# Side-chain substitutions in a minibinder against Hymenobacter polynucleotide kinase

A loop tryptophan was the most distinctive residue of the site targeted on polynucleotide kinase from Hymenobacter. Another loop presented a lysine, a proline and two leucines, and further charged residues lay nearby.

Target sequence: MVILLDLDGVLITTPHWRAVENEPDGFFKFDARATANLATILAETNAALVLTTSHRINHSLAEWAAFFQIRGLAPAAISKVNDRTTLPPAGSRADEVAAWVAAHGTLANYVVLDDDLSLHGLPPAIKSRCVITKPLLGLDADATQQALHILRSYPALPIL

Starting binder, 64 residues: PSEEELRRALNFLADFYERMGLDLNSPEFRRDLREIAERYPELFPDGDHRELRRIARTYRRPRR

Co-folded model of the target and the binder:
Amino acid sequence: MVILLDLDGVLITTPHWRAVENEPDGFFKFDARATANLATILAETNAALVLTTSHRINHSLAEWAAFFQIRGLAPAAISKVNDRTTLPPAGSRADEVAAWVAAHGTLANYVVLDDDLSLHGLPPAIKSRCVITKPLLGLDADATQQALHILRSYPALPIL
Amino acid sequence: PSEEELRRALNFLADFYERMGLDLNSPEFRRDLREIAERYPELFPDGDHRELRRIARTYRRPRR
């Protein structure tokens, strides 16, 4: 099971009119409720994380593992959606997700957690596995239940 | 935040919910507004989140 995870609008819910807070490790604080909800999903599914966040380009996987551990998150594995080392273009999220799914999605049960409404333009097979968060609320109870429902469903079930 | 920033934030929220296909008159939207008011009390300087619900019920975006 795999979670394609964005951070801004999912775990980092700071609005533009507030100063962003950091943990002592120098990375952003995560919203407490959203973090607890992701910890619940990870504990129930043993999912791996695939980082879609634009912040992914700034840190190694070892640094990401440490960032998550300090924040109480224990994913089965961490990888990045692609190997980019430069800031992805604005509006490229749907393309990055589609490319990852084309390479890996037939072998993985996955969910996408993101607040980017451009994901509504993805093909129905991918779009049905996207959970669009509300950016000021992030990963709330409704989004958590949608993610768990998606991850508990077999990808090959032809009708429901 | 300024009055203009608050208005822009409220309009952004209404627009986001409508683009999500969520009903702005639903119990789900009212629940979300209550939590937003708890998290971001500066959006409601008089402590009255009824203004956001009123704007949301009357918000209309011109079709393009």

At the start, binder helix 1 lay against target Trp17, Leu117 and the stretch from Ile132 to Leu136. Helix 2 met target Trp17, Leu136, Leu137 and several charged residues. Each design was made from the current lead, the best binder up to that point, and compared with it. All structures and binding effects were computed, not measured.

## 1. Leu22→Glu and Arg39→Phe

Binder Leu22, in a loop, grazed target Lys134. Binder Arg39, in helix 2, formed a salt bridge with target Asp31 and a backbone hydrogen bond to Arg18, and lay near the like-charged Arg33. In the prediction, the two substitutions seemed to hurt binding, and they were dropped.

Glu22 made no stable contact. Phe39 packed against target Arg33 and Leu137 but could not form the salt bridge. That loss may have mattered, although the two effects were not separated.

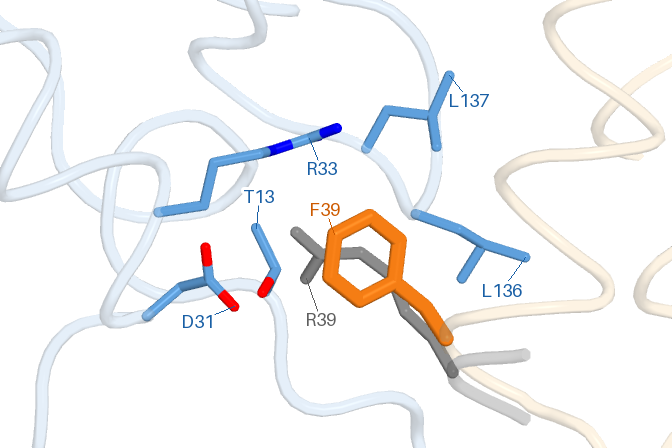
Arg39→Phe is shown with the old side chain in gray, the new one in orange, and target residues including Asp31, Arg33 and Leu137 in blue. Dashes in these pictures mark polar contacts in a single prediction; some don't hold up in repeat predictions, and the text doesn't count them.

## 2. Phe16→Tyr

Binder Phe16, in helix 1, rested against target Leu117, Thr133, Lys134 and Pro135. The predicted binding outcome for tyrosine was a loss relative to the current lead, which stayed in place.

Tyr16 kept those contacts and added packing and a hydrogen bond at target Ile132, while binder Leu13 lost contact with target Leu136. The contacts did not readily explain the result. Possibly the new bond did not repay the cost of stripping water from the hydroxyl.

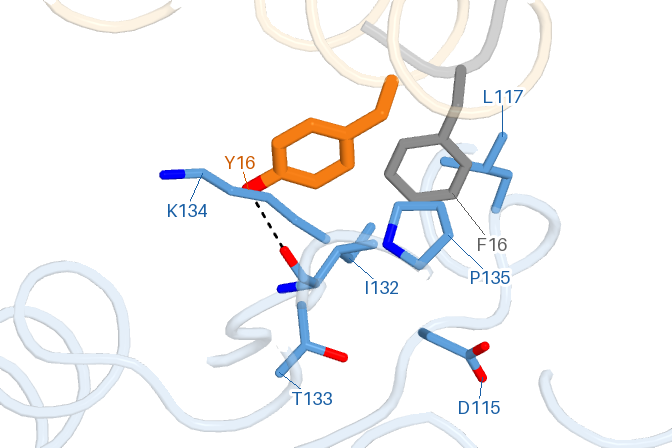
Phe16→Tyr is shown with target Leu117 and Ile132 through Pro135.

## 3. Arg39→Tyr

Binder Arg39, the partner of target Asp31, was replaced on its own. Association with the target was predicted to be disfavored relative to the current lead, and arginine was retained.

Tyr39 kept the backbone hydrogen bond to target Arg18 and leaned on Arg33. The bridge to Asp31 disappeared, as did one between binder Glu35 and target Arg33. As in design 1, aromatic packing appeared a poor exchange for charge pairing.

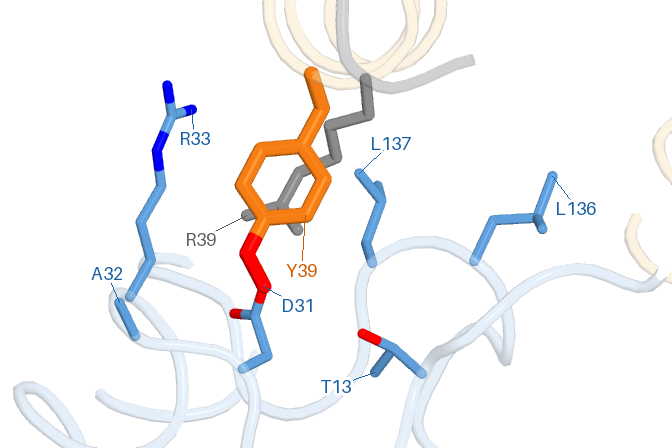
Arg39→Tyr is shown with target Asp31, Arg33, Leu136 and Leu137.

## 4. Phe16→Asp

A short acidic side chain replaced the binder ring that covered target Leu117 and Thr133 through Pro135. Modelled binding deteriorated, and the substitution was discarded.

Asp16 only brushed target Leu117, and binder Leu13 again lost target Leu136. Aspartate was probably too small and too polar for a surface that had accommodated an aromatic ring.

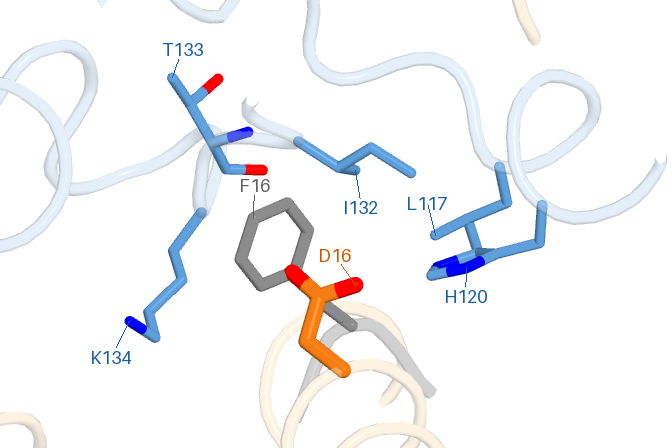
Phe16→Asp is shown near target Leu117, His120 and Ile132 through Lys134, with the old binder laid onto the new pose.

## 5. Phe16→Trp

The same binder phenylalanine, lying across target Leu117 and Thr133 through Pro135, became tryptophan. This binder was expected to bind more avidly than the current lead, and replaced it.

Trp16 packed along target Ile132 through Pro135 and hydrogen-bonded to the backbone of Ile132 and Thr133. Binder Leu13 and Asp32 gained packing against target Lys134, and binder Arg19 bonded to the backbone of target Leu117. Binder Tyr17 loosened from Lys134, and Leu13 from Leu136. Since tyrosine had also supplied a hydrogen bond, the advantage probably came from the indole's broader face and the placement of its donor.

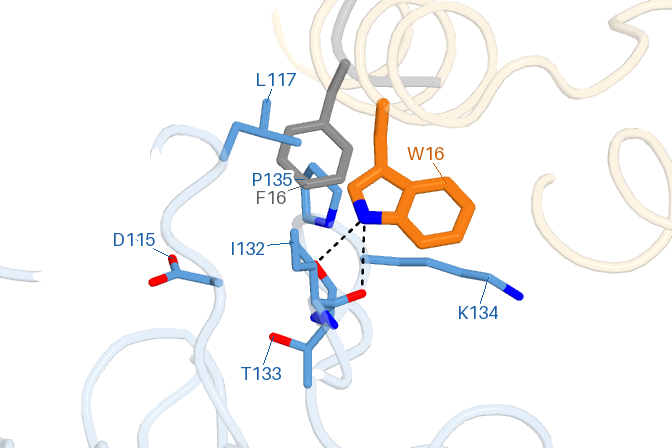
Phe16→Trp is shown with target Leu117 and Ile132 through Pro135.

## 6. Glu5→Tyr

Binder Glu5, in helix 1, made only glancing contact with target His16 and Trp17. The substitution seemed not to matter for predicted binding and was not kept.

Tyr5 packed against target Trp17, while binder Pro1 ceased to do so. One contact may simply have replaced another.

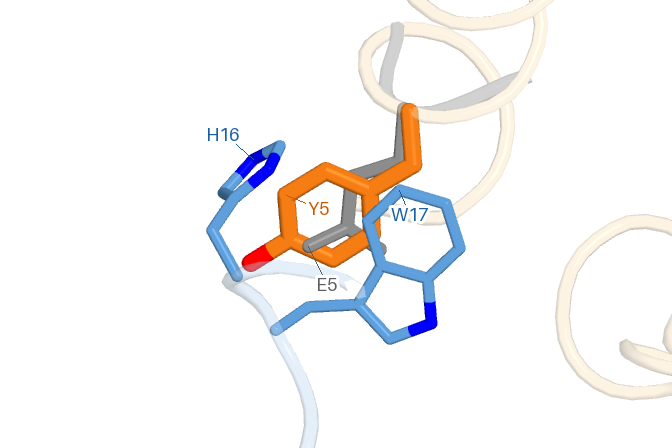
Glu5→Tyr is shown with target His16 and Trp17.

## 7. Glu5→Ile and Ile36→Val

Binder Glu5 skimmed target His16 and Trp17, and binder Ile36, in helix 2, sat against target Leu136 and Leu137. The computed binding outcome was a wash, leaving the current lead unchanged.

Ile5 met target Trp17, and the Pro1 contact was lost again. Val36 still reached both leucines, suggesting that this patch tolerated a slightly smaller hydrophobic residue.

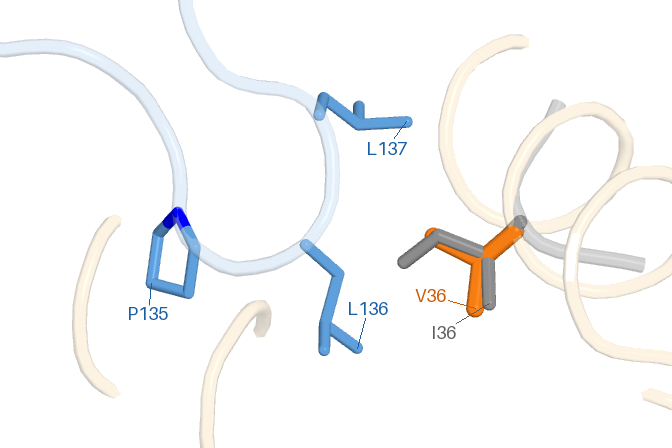
Ile36→Val is shown with target Pro135, Leu136 and Leu137.

## 8. Phe12→Tyr

Binder Phe12, in helix 1, packed against target Pro135. With tyrosine there, predicted association was on par with the current lead, which was retained.

Tyr12 touched the same proline, and its hydroxyl found no partner on the target.

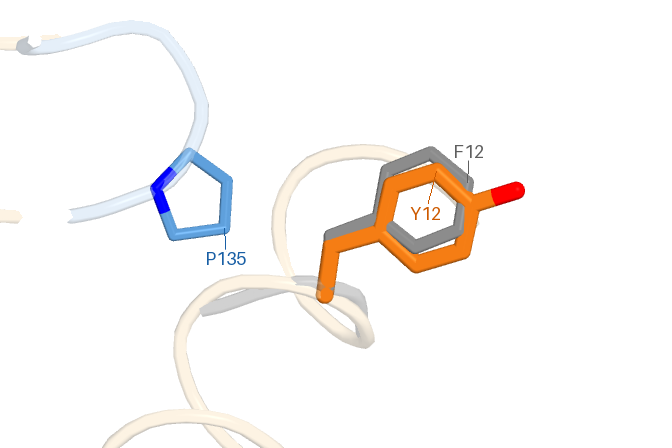
Phe12→Tyr is shown with target Pro135.

## 9. Phe12→Ala

The binder ring resting on target Pro135 was cut back to a methyl group. Predicted binding improved, and this design became the current lead.

Ala12 still contacted Pro135, and no other contact changed, so the gain had no evident source. An aromatic ring was apparently unnecessary here. Alanine's strong preference for helices may have helped.

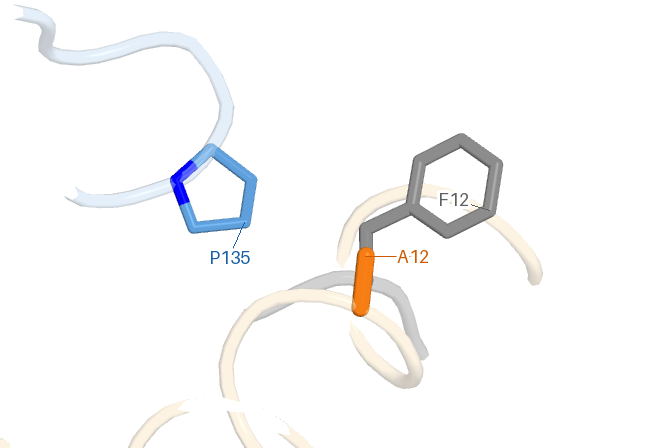
Phe12→Ala is shown with target Pro135.

## 10. Glu4→Ala and Leu6→Phe

Binder Glu4 and Leu6, both in helix 1, had no lasting contact with the target. The substituted binder was expected to bind about as avidly as the current lead and was not adopted.

Neither new side chain engaged the target, consistent with positions outside the interface.

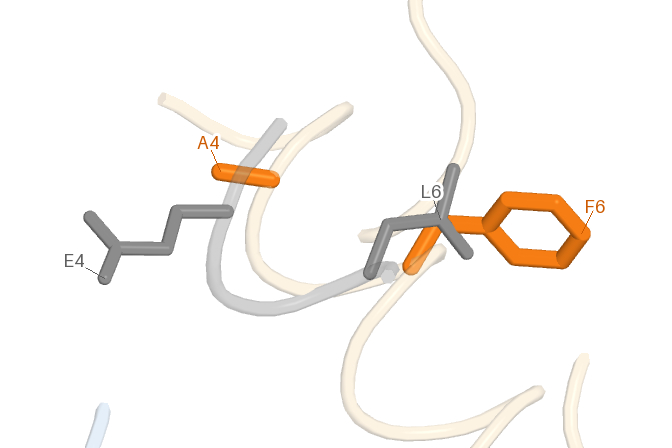
Glu4→Ala and Leu6→Phe are shown, with no target residue close enough to draw.

## 11. Glu42→Arg

Binder Glu42, in helix 2, packed against and hydrogen-bonded to target Trp17 and formed a salt bridge with Arg18. Reversing its charge seemed to hurt modelled binding, so glutamate stayed.

Arg42 lost these interactions and placed a positive charge near target Arg18. Binder Pro1, Glu5 and Arg39 also lost contacts with target Trp17, His16 and Arg18, respectively. Repulsion in place of attraction probably loosened the hold on this whole loop.

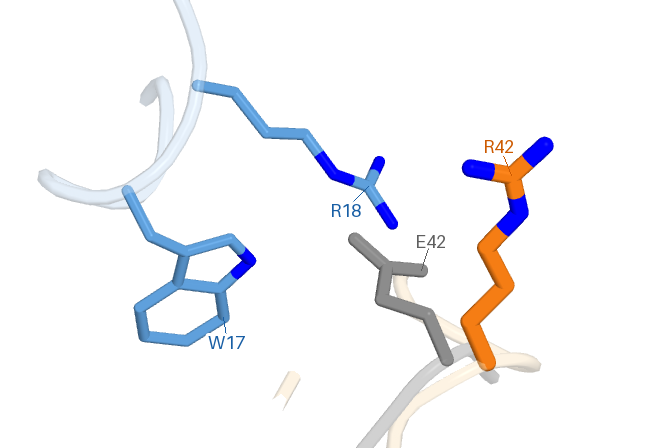
Glu42→Arg is shown with target Trp17 and Arg18.

## 12. Leu6→Phe

Binder Leu6, which had no regular partner on the target, was changed alone. Against the current lead, the predicted binding outcome was neither a gain nor a loss, and leucine was kept.

Phe6 formed no stable contact. Taken with design 10, this suggested that Glu4→Ala had also been neutral.

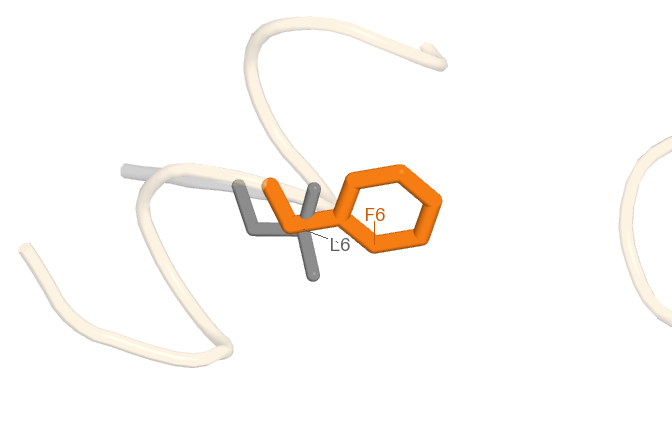
Leu6→Phe is shown, with no target residue near enough to draw.

## 13. Glu5→Ser and Arg19→Met

In the current lead, binder Glu5 lay against target His16 and Trp17. Binder Arg19, in helix 1, touched target Leu117 and bonded to its backbone. Computed association after both substitutions was on par with the current lead, and neither was carried forward.

Ser5 touched only Trp17. Met19 packed against target Leu117 and His120, and its backbone hydrogen-bonded to His120. The new contacts may have offset those lost.

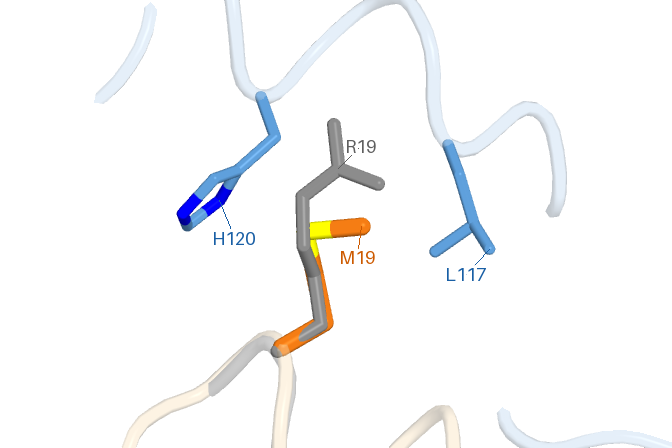
Arg19→Met is shown with target Leu117 and His120.

## 14. Tyr17→Phe and Leu43→Gln

Binder Tyr17, in helix 1, grazed target Lys134, while binder Leu43, in helix 2, packed against target Trp17. Predicted binding deteriorated sharply, and the pair was rejected.

Phe17 settled against Lys134, but Gln43 scarcely reached the tryptophan. Binder Tyr40 lost its hydrogen bonds to the backbone of target Thr13 and Leu136, and its packing against Leu136. A polar residue at position 43 plausibly unseated this end of helix 2, although neither substitution was tested alone.

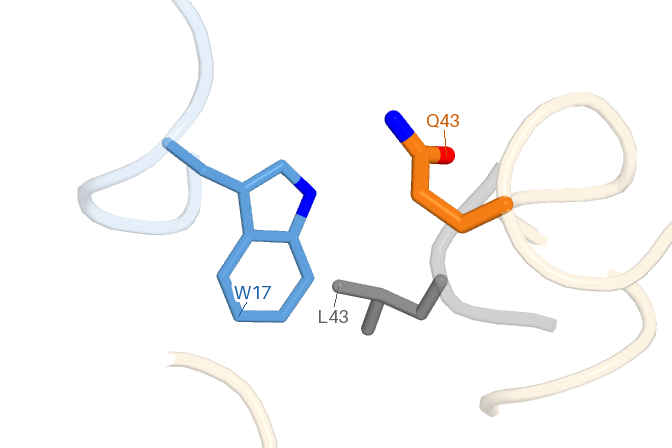
Leu43→Gln is shown with target Trp17, with the old binder laid onto the new pose.

## 15. Pro41→Leu and Leu52→Ile

Binder Pro41, in helix 2, lightly touched target Arg18, and binder Leu52, in helix 3, had no persistent target contact. The resulting binder was expected to bind more avidly than the current lead and took its place.

Neither new residue engaged the target. However, binder Arg39 now packed against target Leu137 and hydrogen-bonded to the backbone of Leu136 and Leu137, giving up its bond to Arg18. Binder Pro1 lost target Trp17, and binder Glu5 lost His16. The benefit was probably indirect: removing a proline may have let helix 2 resettle, though a contribution from Ile52 could not be excluded.

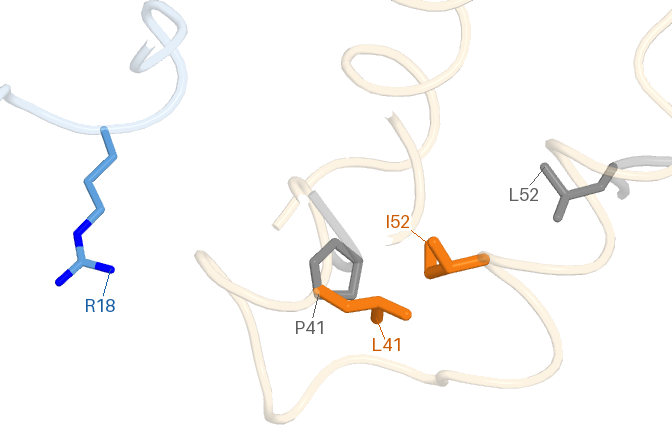
Pro41→Leu and Leu52→Ile are shown with target Arg18.

## 16. Ala12→Arg

Binder Ala12, in contact with target Pro135, was exchanged for a long, charged residue. The substitution seemed to make no difference to predicted binding, and alanine remained.

Arg12 still touched Pro135, while binder Ala9 lost contact with target Trp17. Small size alone therefore seemed not to explain design 9. Both alanine and arginine suit helices and lack a rigid aromatic ring, which may have mattered more.

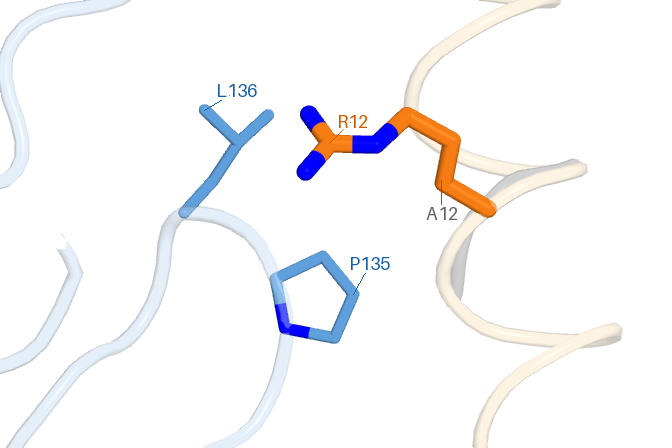
Ala12→Arg is shown with target Pro135 and Leu136.

## The best design and what the predictions favored

Design 15 was the best overall. It carried Phe12→Ala, Phe16→Trp, Pro41→Leu and Leu52→Ile, and was predicted to bind far better than the starting binder, with a confidently modelled interface.

Final sequence: PSEEELRRALNALADWYERMGLDLNSPEFRRDLREIAERYLELFPDGDHREIRRIARTYRRPRR

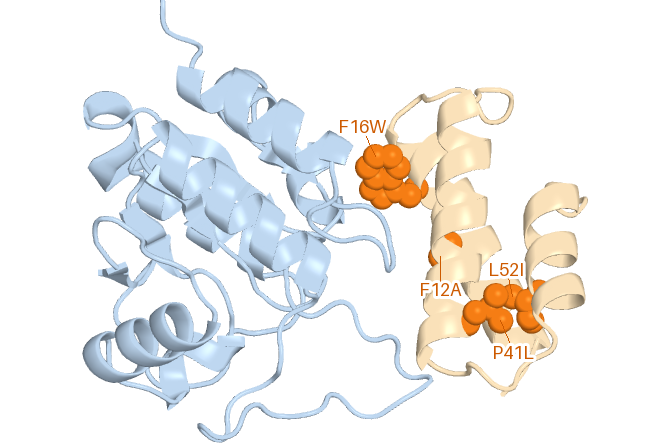
The final complex is shown with the target in pale blue, the binder in pale orange, and side chains that differ from the start as orange spheres.

On binder helix 1, the predictions favored tryptophan at position 16, spread over target Thr133 through Pro135 and bonded to the Thr133 backbone. Tyrosine and aspartate were disfavored there. At binder position 12, alanine or arginine was preferred to an aromatic ring, while the changes tried at positions 4, 5, 6 and 19 made little difference.

On helix 2, the predictions supported an aliphatic residue at position 36 against target Leu136 and Leu137, arginine at 39, glutamate at 42, and probably a hydrophobic residue at 43 against target Trp17. Leu41 and Ile52 were favored together. Polar partners shifted along the way: in the final model, binder Arg39 bonded to the backbone of the two target leucines, and binder Glu42 joined Glu35 in pairing with target Arg33. Salt bridges from binder Arg31 to target Asp142 and from binder Asp32 to target Lys134 persisted but were never tested. The predictions argued against aromatic residues at 39, a positive charge at 42, and glutamine at 43 combined with phenylalanine at 17.